The target is a response regulator receiver protein from Pseudodesulfovibrio. Its binding site combines nonpolar side chains on helices with loops whose backbone is open to hydrogen bonding.

Target sequence: MLIVIASPRSQQLGTFLAQLKRLKGCELVFAPTASATLEIVRTGAPAFAIIDEGLPDADPLKLVTDIMMVNAMVNTAVVSPLTDEEFHEASEGLGILAAIPPTPDEEDGKRIAEIFSRFV

The starting design is a 66-residue helical minibinder: SDEISRGMMKKLKRYFDLLKENYDFPPEIIEYMEELLEEVNDDNVFDVMEEIQAIVKEFLKEYANQ

Predicted starting complex, target first:
Amino acid sequence: MLIVIASPRSQQLGTFLAQLKRLKGCELVFAPTASATLEIVRTGAPAFAIIDEGLPDADPLKLVTDIMMVNAMVNTAVVSPLTDEEFHEASEGLGILAAIPPTPDEEDGKRIAEIFSRFV
Amino acid sequence: SDEISRGMMKKLKRYFDLLKENYDFPPEIIEYMEELLEEVNDDNVFDVMEEIQAIVKEFLKEYANQ
Repeated sequence: MLIVIASPRSQQLGTFLAQLKRLKGCELVFAPTASATLEIVRTGAPAFAIIDEGLPDADPLKLVTDIMMVNAMVNTAVVSPLTDEEFHEASEGLGILAAIPPTPDEEDGKRIAEIFSRFV
Repeated sequence: SDEISRGMMKKLKRYFDLLKENYDFPPEIIEYMEELLEEVNDDNVFDVMEEIQAIVKEFLKEYANQ
């Protein structure tokens, strides 16, 4: 199963990402921009995309919408500093599986891995 | 789970709305997709989403080959 990591800082996410690598058959592909992310979505048909903040060429929720238009079967999780209520209001109807705090730790990685495991 | 299925049904409706906003589908294609959406439930939501996406990809393939 392929997971796209759309992030300008993926080397800073090692503890979090280590938990995702524990998913059976998991492969991580890294994209530093929204444009690179969309190309991987078009060509690789990833099962999941994790969308970080700080991408130089798109807001995270805009990228979710663009991913949906390219391949609606891709499940997403988004890094956001918003509270759960704020994030729910901003993201309603986008089918985002989870919000991830901006400095995600090992427990965040276990939580996201558990959520993704329900779809494999 | 009911939460996952409910979220996917909302996503499917949002996807359909975005499709209509961004493309001029023939009325018969819109009608067919609407019929699929009327039949969506907890058991088939992923199958319906996949079918709608297949319809869209076929339409866009024809458009892109102009």

The target's helices contribute Thr65, Met68, Met69, Val70, Arg118 and Phe119 to the site. One loop runs from Asn71 to Val74, just before Asn75 on a strand, and another includes Glu92 to Gly95 and Leu97. The binder faces them with its first and third helices. Every residue named here with a number of 65 or above is the target's, and every lower one is the binder's. All structures and binding outcomes are computed predictions, not laboratory measurements.

## Trial 1: positions 11 and 53

Is the interaction with the target likely to be reinforced by Lys11→Met + Gln53→Leu? No, it is likely to be badly undermined. In the starting design, Lys11 on the first helix lies against the target's Met68, Leu94 and Gly95 and hydrogen-bonds to the backbone of Ala72 and Val74. Gln53, on the third helix, bonds to Asn71 and the Ala72 backbone. Neither replacement side chain can donate such bonds, which may explain why the variant cannot be placed reliably on the target.

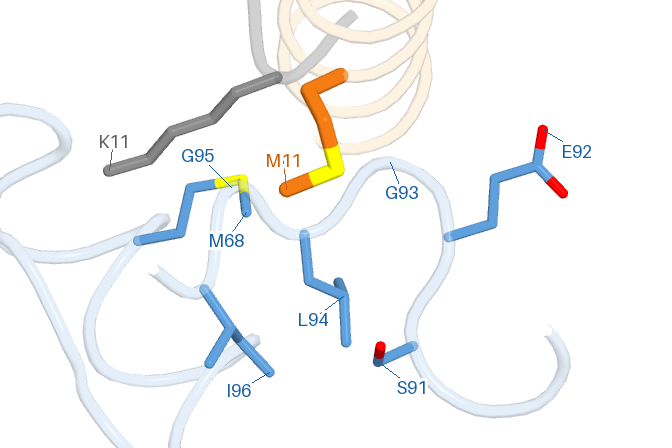
Lys11→Met laid onto the earlier pose, with the old side chain gray, the new one orange, and target residues including Met68, Leu94 and Gly95 blue. Here and below, any dashes link polar atoms that lie close in one sampled model; the description keeps to bonds found in a majority of the models.

## Trial 2: positions 8 and 50

Would Met8→Gln + Glu50→Ser make the binder better? Probably, yes. Met8 on the first helix only grazes the target, whereas Gln8 hydrogen-bonds to Asn75. On the third helix, Ser50 rests against Met73 just as glutamate does. The new bond is a plausible cause, though neither swap is tested alone. Both are carried forward.

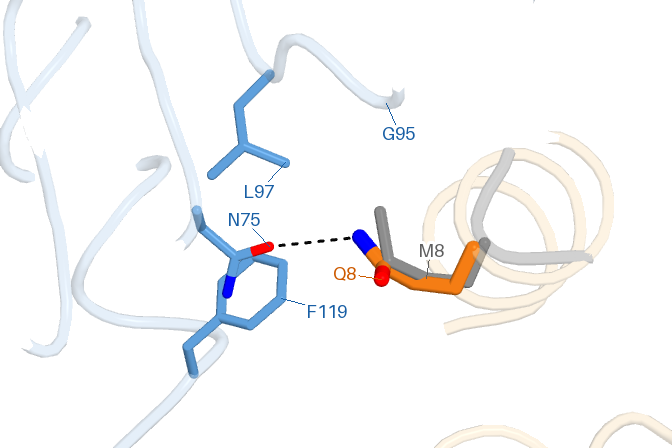
Met8→Gln beside the target's Asn75, Gly95, Leu97 and Phe119.

## Trial 3: positions 14 and 46

How would Arg14→Tyr + Phe46→Leu change the binder's engagement with the target? It is predicted to strengthen engagement. Arg14 on the first helix meets only Gly93, while tyrosine also covers Thr65, Met68 and Leu94, a largely nonpolar patch suited to a ring. That gain may outweigh the losses: position 46 on the third helix leaves Phe119, and the binder's Tyr15 leaves Met69. Both swaps join the best design so far.

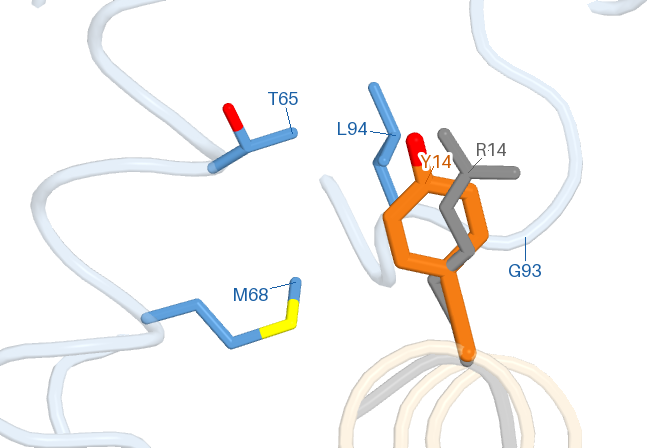
Arg14→Tyr beside the target's Thr65, Met68, Gly93 and Leu94.

## Trial 4: positions 10, 11 and 15

Judge the Lys10→Asn + Lys11→Arg + Tyr15→Phe variant: does binding to the target drop? Yes, predicted binding drops steeply. Asn10 gives up a salt bridge to the target's Glu92. Arg11 keeps the charge and the Ala72 bond, but trades the Val74 bond for one to Asn75 and loses Leu94. Phe15 preserves tyrosine's packing on Met68 and Ala72, so suspicion falls mainly on the two lysine swaps.

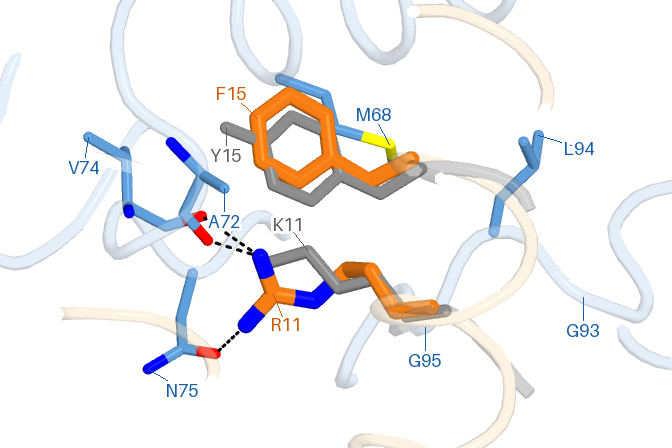
Lys11→Arg + Tyr15→Phe near the target's Met68, Ala72, Val74 and Asn75.

## Trial 5: positions 7, 11 and 14

How does Gly7→Asn + Lys11→Val + Tyr14→Asn look for binding? Poor; modelled binding deteriorates sharply. Asn7 and Asn14 gain bonds to the target's backbone at Gly95 and Gly93, respectively. However, the short, nonpolar Val11 cannot reproduce lysine's bonds to Ala72 and Val74, and position 14 covers less surface. The binder's Gln8, Lys10 and Ser50 also lose contacts, so the new bonds seem too little compensation.

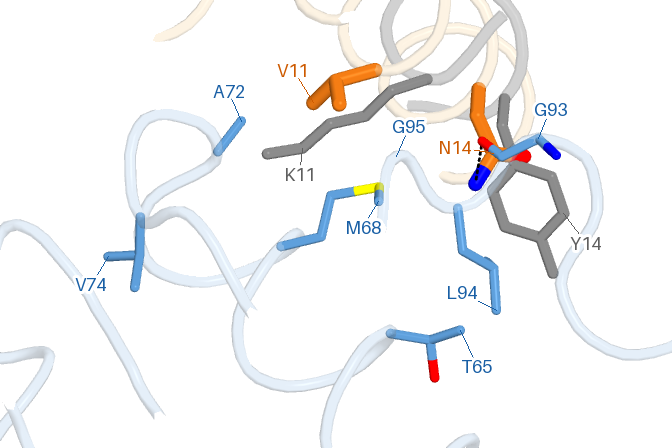
Lys11→Val + Tyr14→Asn near the target's Met68, Ala72, Val74 and Gly93.

## Trial 6: positions 8, 19 and 23

Is the interaction likely to be reinforced by Gln8→Val + Leu19→Trp + Tyr23→Val? No, it is likely to be severely undermined, and no dependable bound arrangement emerges. Valine cannot make Gln8's bond to Asn75. Leu19 on the first helix and Tyr23 in the following loop both touch the target's Met69, and enlarging one while shrinking the other could spoil that fit.

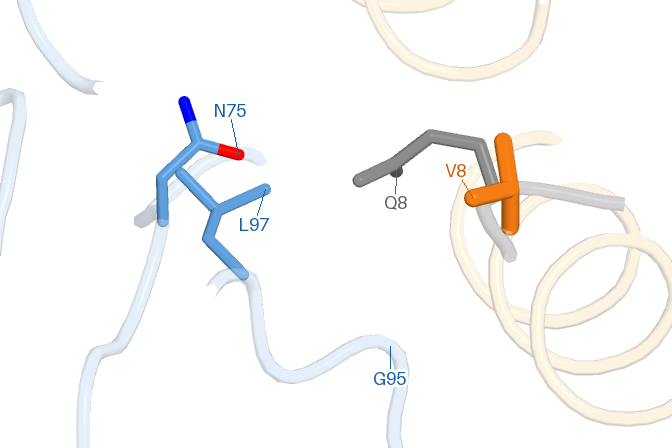
Gln8→Val with the target's Asn75, Gly95 and Leu97.

## Trial 7: positions 11, 19 and 57

Would Lys11→Leu + Leu19→Lys + Lys57→His make the binder better? Probably not; it looks far worse, and its position on the target becomes uncertain. Leu11 lacks the amine that bonds to the target's backbone, while Lys19 puts a charge where leucine meets the nonpolar Met69. Either could be costly. Lys57 on the third helix only brushes Val70, making its swap a less obvious cause.

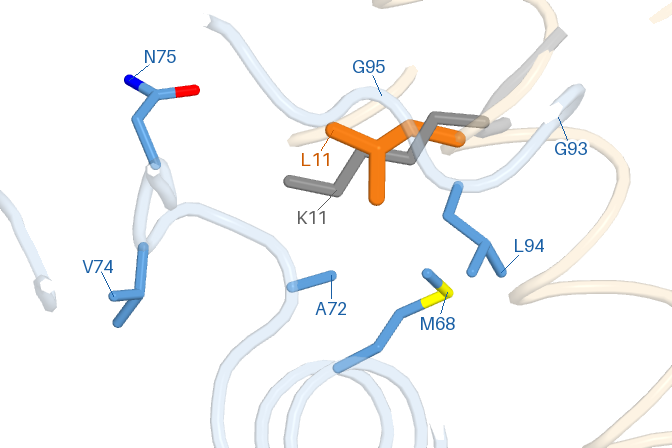
Lys11→Leu laid onto the earlier pose, near the target's Met68, Ala72 and Val74.

## Trial 8: positions 8, 18 and 53

How would Gln8→Lys + Leu18→Val + Gln53→Ile change engagement? It is expected to weaken engagement greatly, with no trustworthy complex to inspect. The swaps replace Asn75's bonding partner, shorten a first-helix side chain that reaches Met69, and remove the amide that bonds to Asn71 and Ala72. Valine and isoleucine also tend to suit helices less well than the residues they replace.

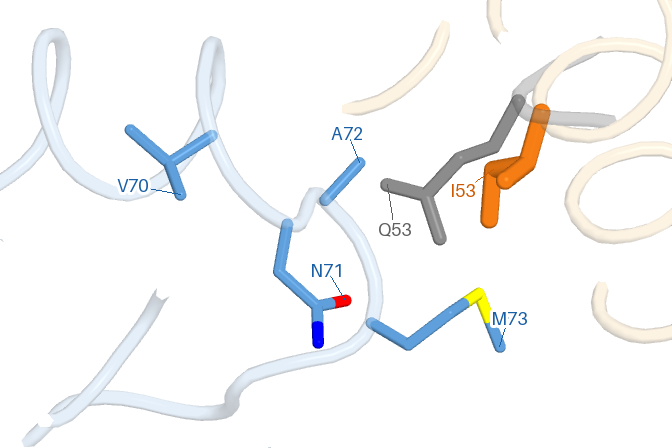
Gln53→Ile laid onto the earlier pose, near the target's Asn71, Ala72 and Met73.

## Trial 9: positions 50 and 53

Judge the Ser50→Lys + Gln53→Asn variant: does binding drop? Yes, it drops in the prediction. Lys50 still lies against the target's Met73. Asn53 keeps the bonds to Asn71 and the Ala72 backbone, while its packing shifts from Asn71 to Ala72 and Met73. With so much retained, the contacts do not explain the decline.

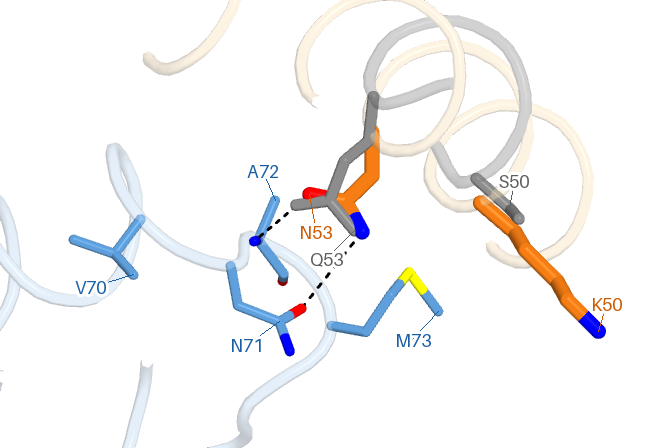
Ser50→Lys + Gln53→Asn beside the target's Asn71, Ala72 and Met73.

## Trial 10: positions 8 and 53

How does Gln8→His + Gln53→His look for binding? Poor; computed binding deteriorates greatly. His8 leans on the target's Phe119 and His53 on Asn71 and Met73, but neither ring keeps the glutamines' hydrogen bonds. The binder's Tyr14 also loses Thr65, and Met49 loses Ala72. The new packing apparently cannot cover these combined losses.

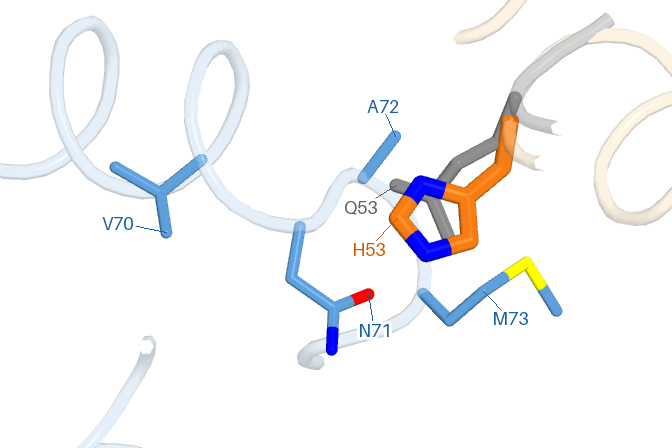
Gln53→His beside the target's Val70, Asn71, Ala72 and Met73.

## Trial 11: positions 14 and 15

Is the interaction likely to be reinforced by Tyr14→Thr + Tyr15→Phe? No, it is likely undermined. Thr14 keeps Met68 and bonds to the Gly93 backbone, but no longer reaches Thr65 or Leu94. Phe15 again holds Met68 and Ala72. Reduced coverage at position 14 may matter, though a cost from losing Tyr15's hydroxyl cannot be excluded.

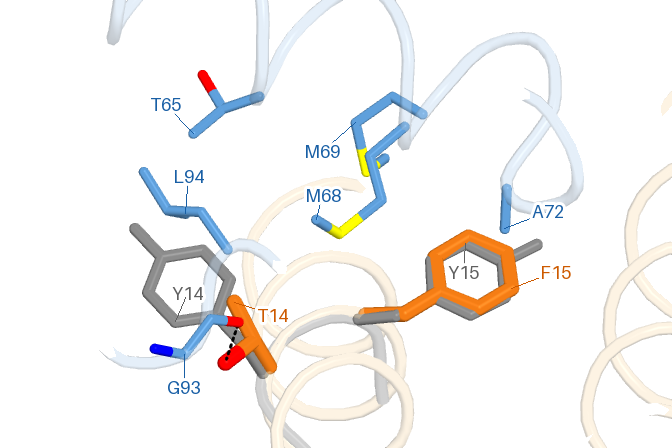
Tyr14→Thr + Tyr15→Phe near the target's Thr65, Met68, Ala72 and Gly93.

## Trial 12: positions 14, 19 and 53

Would Tyr14→Asn + Leu19→Ser + Gln53→Asn make the binder better? Probably, yes. Asn14 exchanges the ring's broad coverage for a bond to the Gly93 backbone. Ser19 hardly reaches Met69, and the binder's Asn22 and Tyr23 let go of it. Asn53 leaves Asn71 but keeps the Ala72 bond and nestles against Ala72 and Met73.

Meanwhile, Gln8 now bonds to the Gly95 backbone, Lys10 gains packing against Glu92, and Lys11 against Ala72. The binder seems to settle toward the target's loops. Asn14 and Asn53 each appear in an earlier, poorer variant, so the benefit may depend on the combination. All three swaps are carried forward.

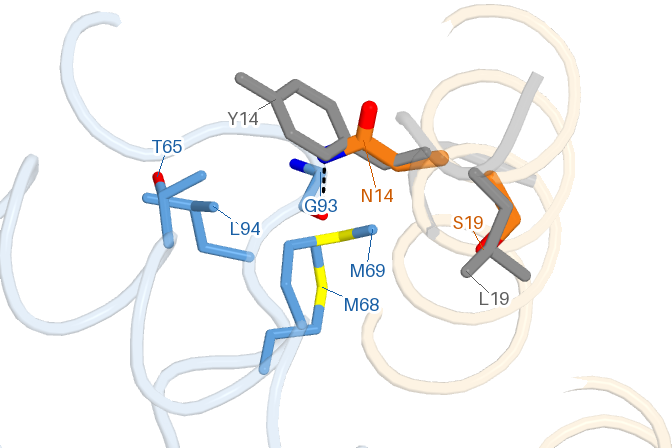
Tyr14→Asn + Leu19→Ser near the target's Met68, Met69, Gly93 and Leu94.

## Trial 13: positions 5 and 7

How would Ser5→Leu + Gly7→Asp change engagement? It leaves predicted engagement about unchanged. Position 5, early in the first helix, has no lasting target contact with either side chain. Gly7 merely skims Gly95, whereas Asp7 bonds to the backbone of Gly93 and Gly95. Asn14 loses its packing on Gly93, however, and this or the cost of stripping water from aspartate may offset the gain. Neither swap is kept.

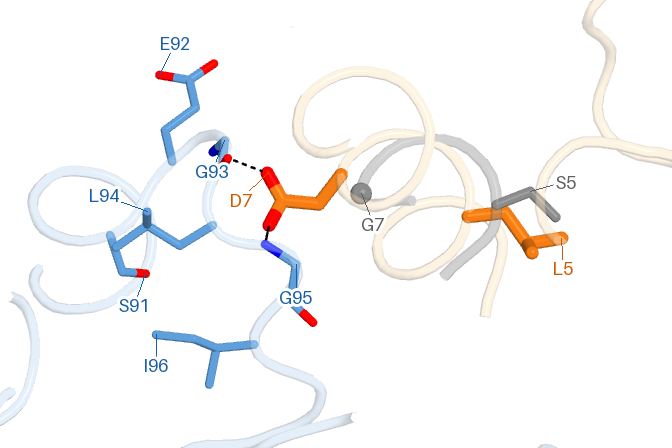
Ser5→Leu + Gly7→Asp with the target's Ser91 through Ile96.

## Trial 14: positions 8 and 49

Judge the Gln8→Phe + Met49→Leu variant: does binding drop? No, it is predicted to hold roughly steady. Phe8 replaces the Gly95 bond with nonpolar contact to Leu97 and Phe119, perhaps an even trade. On the third helix, Leu49 covers Ala72 and Met73 as methionine does. The best design so far stays as it is.

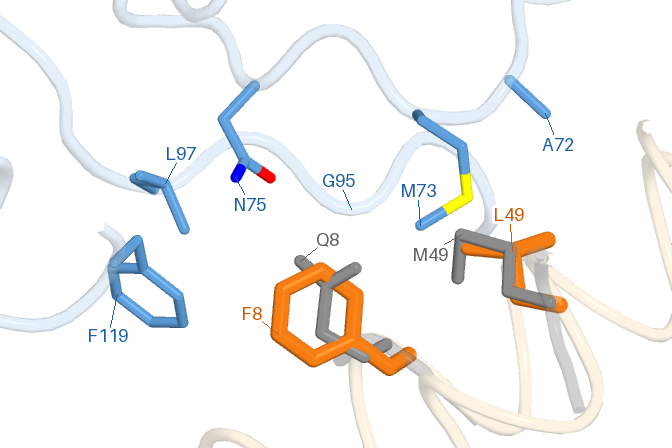
Gln8→Phe + Met49→Leu near the target's Ala72, Met73, Leu97 and Phe119.

## Trial 15: positions 8 and 62

How does Gln8→His + Glu62→Lys look for binding? Unremarkable, with modelled binding essentially unchanged. His8 gives up Gly95 for a bond to Asn75 and contact with Phe119, while Lys10 loses its packing against Glu92. Position 62 on the third helix has no stable target contact either way. Neither swap is kept, but the tolerance of His8 hints that His53 is the larger problem in trial 10, although the surrounding design differs.

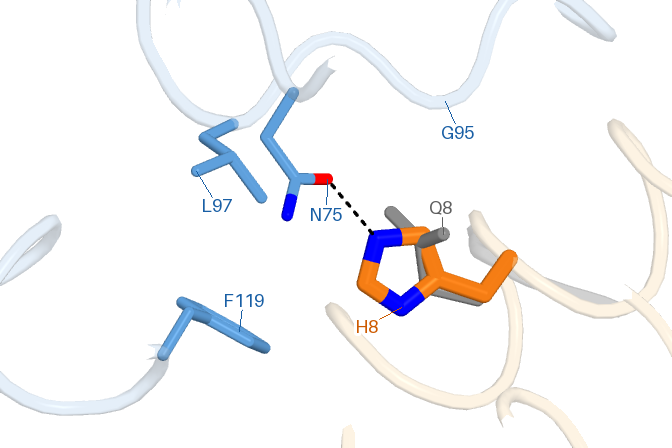
Gln8→His beside the target's Asn75, Gly95, Leu97 and Phe119.

## Trial 16: positions 11 and 14

Is the interaction likely to be reinforced by Lys11→Thr + Asn14→Tyr? No, it is likely to be heavily undermined, with no convincing placement on the target. Threonine is probably too short for lysine's bonds to Ala72 and Val74, and Tyr14 removes the amide that bonds to Gly93. Since earlier designs accommodate Tyr14, losing Lys11 is the likelier cause.

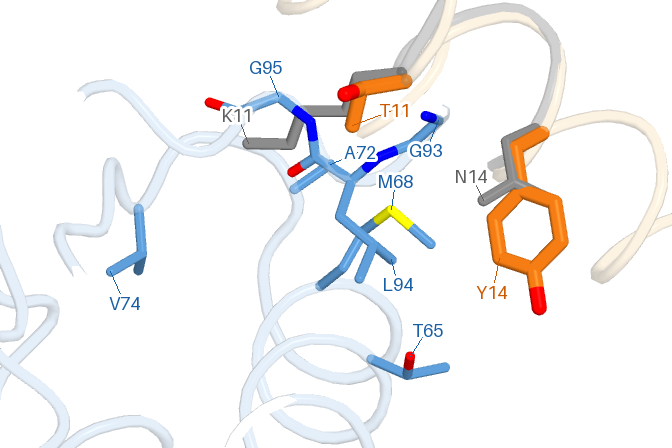
Lys11→Thr + Asn14→Tyr laid onto the earlier pose, near the target's Met68, Ala72, Val74 and Gly93.

## Trial 17: positions 14 and 18

Would Asn14→Tyr + Leu18→Ile make the binder better? Probably not; it looks much worse. Tyr14 reaches Met68 and Leu94 but forfeits the Gly93 bond, and Ile18 retains little of leucine's contact with Met69. The contacts gained by Gln8, Lys10 and Lys11 in trial 12 also vanish. Tyrosine may no longer suit this arrangement even with Lys11 present, though isoleucine could equally be responsible.

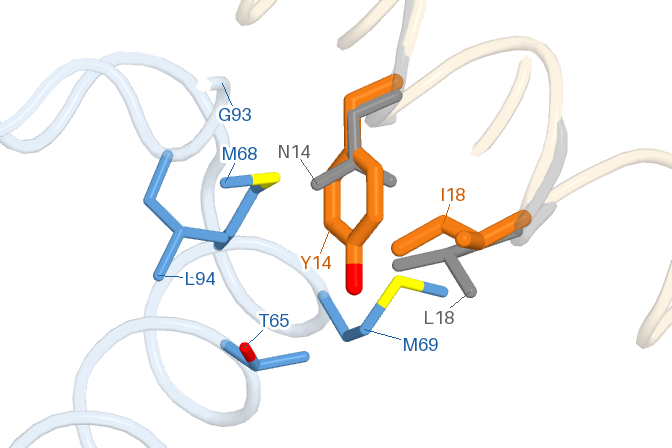
Asn14→Tyr + Leu18→Ile near the target's Met68, Met69, Gly93 and Leu94.

## Trial 18: positions 49 and 57

How would Met49→Gln + Lys57→Glu change engagement? It is predicted to weaken engagement severely. Gln49 keeps Met73 but loses Ala72, and Lys11 loses its packing on Ala72 too. Position 57 makes only glancing contact before and after. A polar amide probably fits this nonpolar spot less well than Met49, although the charge reversal at 57 may contribute.

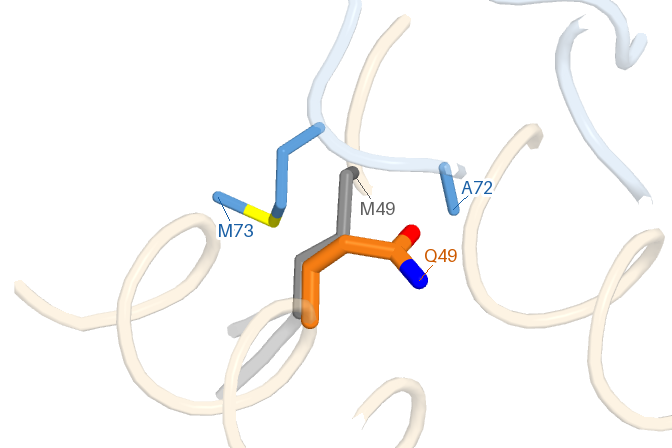
Met49→Gln beside the target's Ala72 and Met73.

## The resulting design

The best design overall comes from trial 12 and is predicted to be far better than the start. It carries Met8→Gln + Arg14→Asn + Leu19→Ser + Phe46→Leu + Glu50→Ser + Gln53→Asn, and its interface is modelled with confidence.

Final sequence: SDEISRGQMKKLKNYFDLSKENYDFPPEIIEYMEELLEEVNDDNVLDVMSEINAIVKEFLKEYANQ

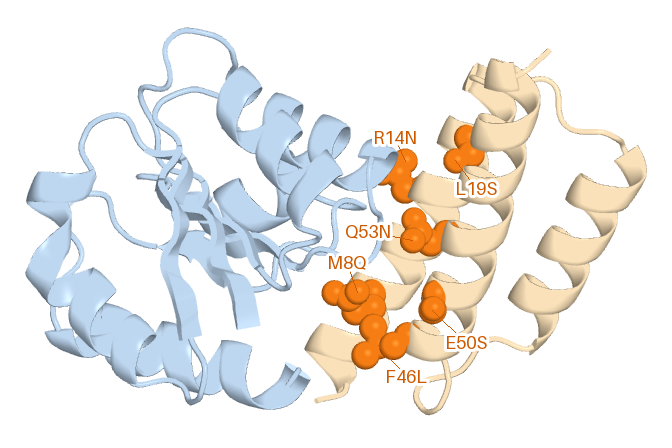
The whole final complex, with the target pale blue, the binder pale orange, and side chains that differ from the start as orange spheres.

## What this target wants

The predictions favor a binder that hydrogen-bonds to the backbone of both target loops and surrounds those bonds with nonpolar packing. The binder's Lys11 appears central, lying across Met68, Leu94 and Gly95 while bonding to Ala72 and Val74. Every variant that replaces it fares far worse, even with arginine, though each carries other swaps too.

Around it, the favored design uses amides: Gln8 for the target's Gly95, Asn14 for Gly93 and Asn53 for Ala72, with the two asparagines arriving alongside a small Ser19. Lys10 supplies a positive charge for Glu92. Packing comes from Tyr15 and Leu18 around Met68 and Met69, Met49 and Ser50 at Met73, and Ile4 and Leu46 at Phe119. Position 8 appears to tolerate phenylalanine or histidine, and position 49 leucine.

Besides losing Lys11, the predictions discourage combinations that put leucine, isoleucine or histidine at 53, valine or isoleucine at 18, tryptophan or lysine at 19, phenylalanine at 15, or glutamine at 49. Extra contacts do not always help, and the favored swaps are those that fit together while preserving the binder's bonds to the target's Ala72 and Val74.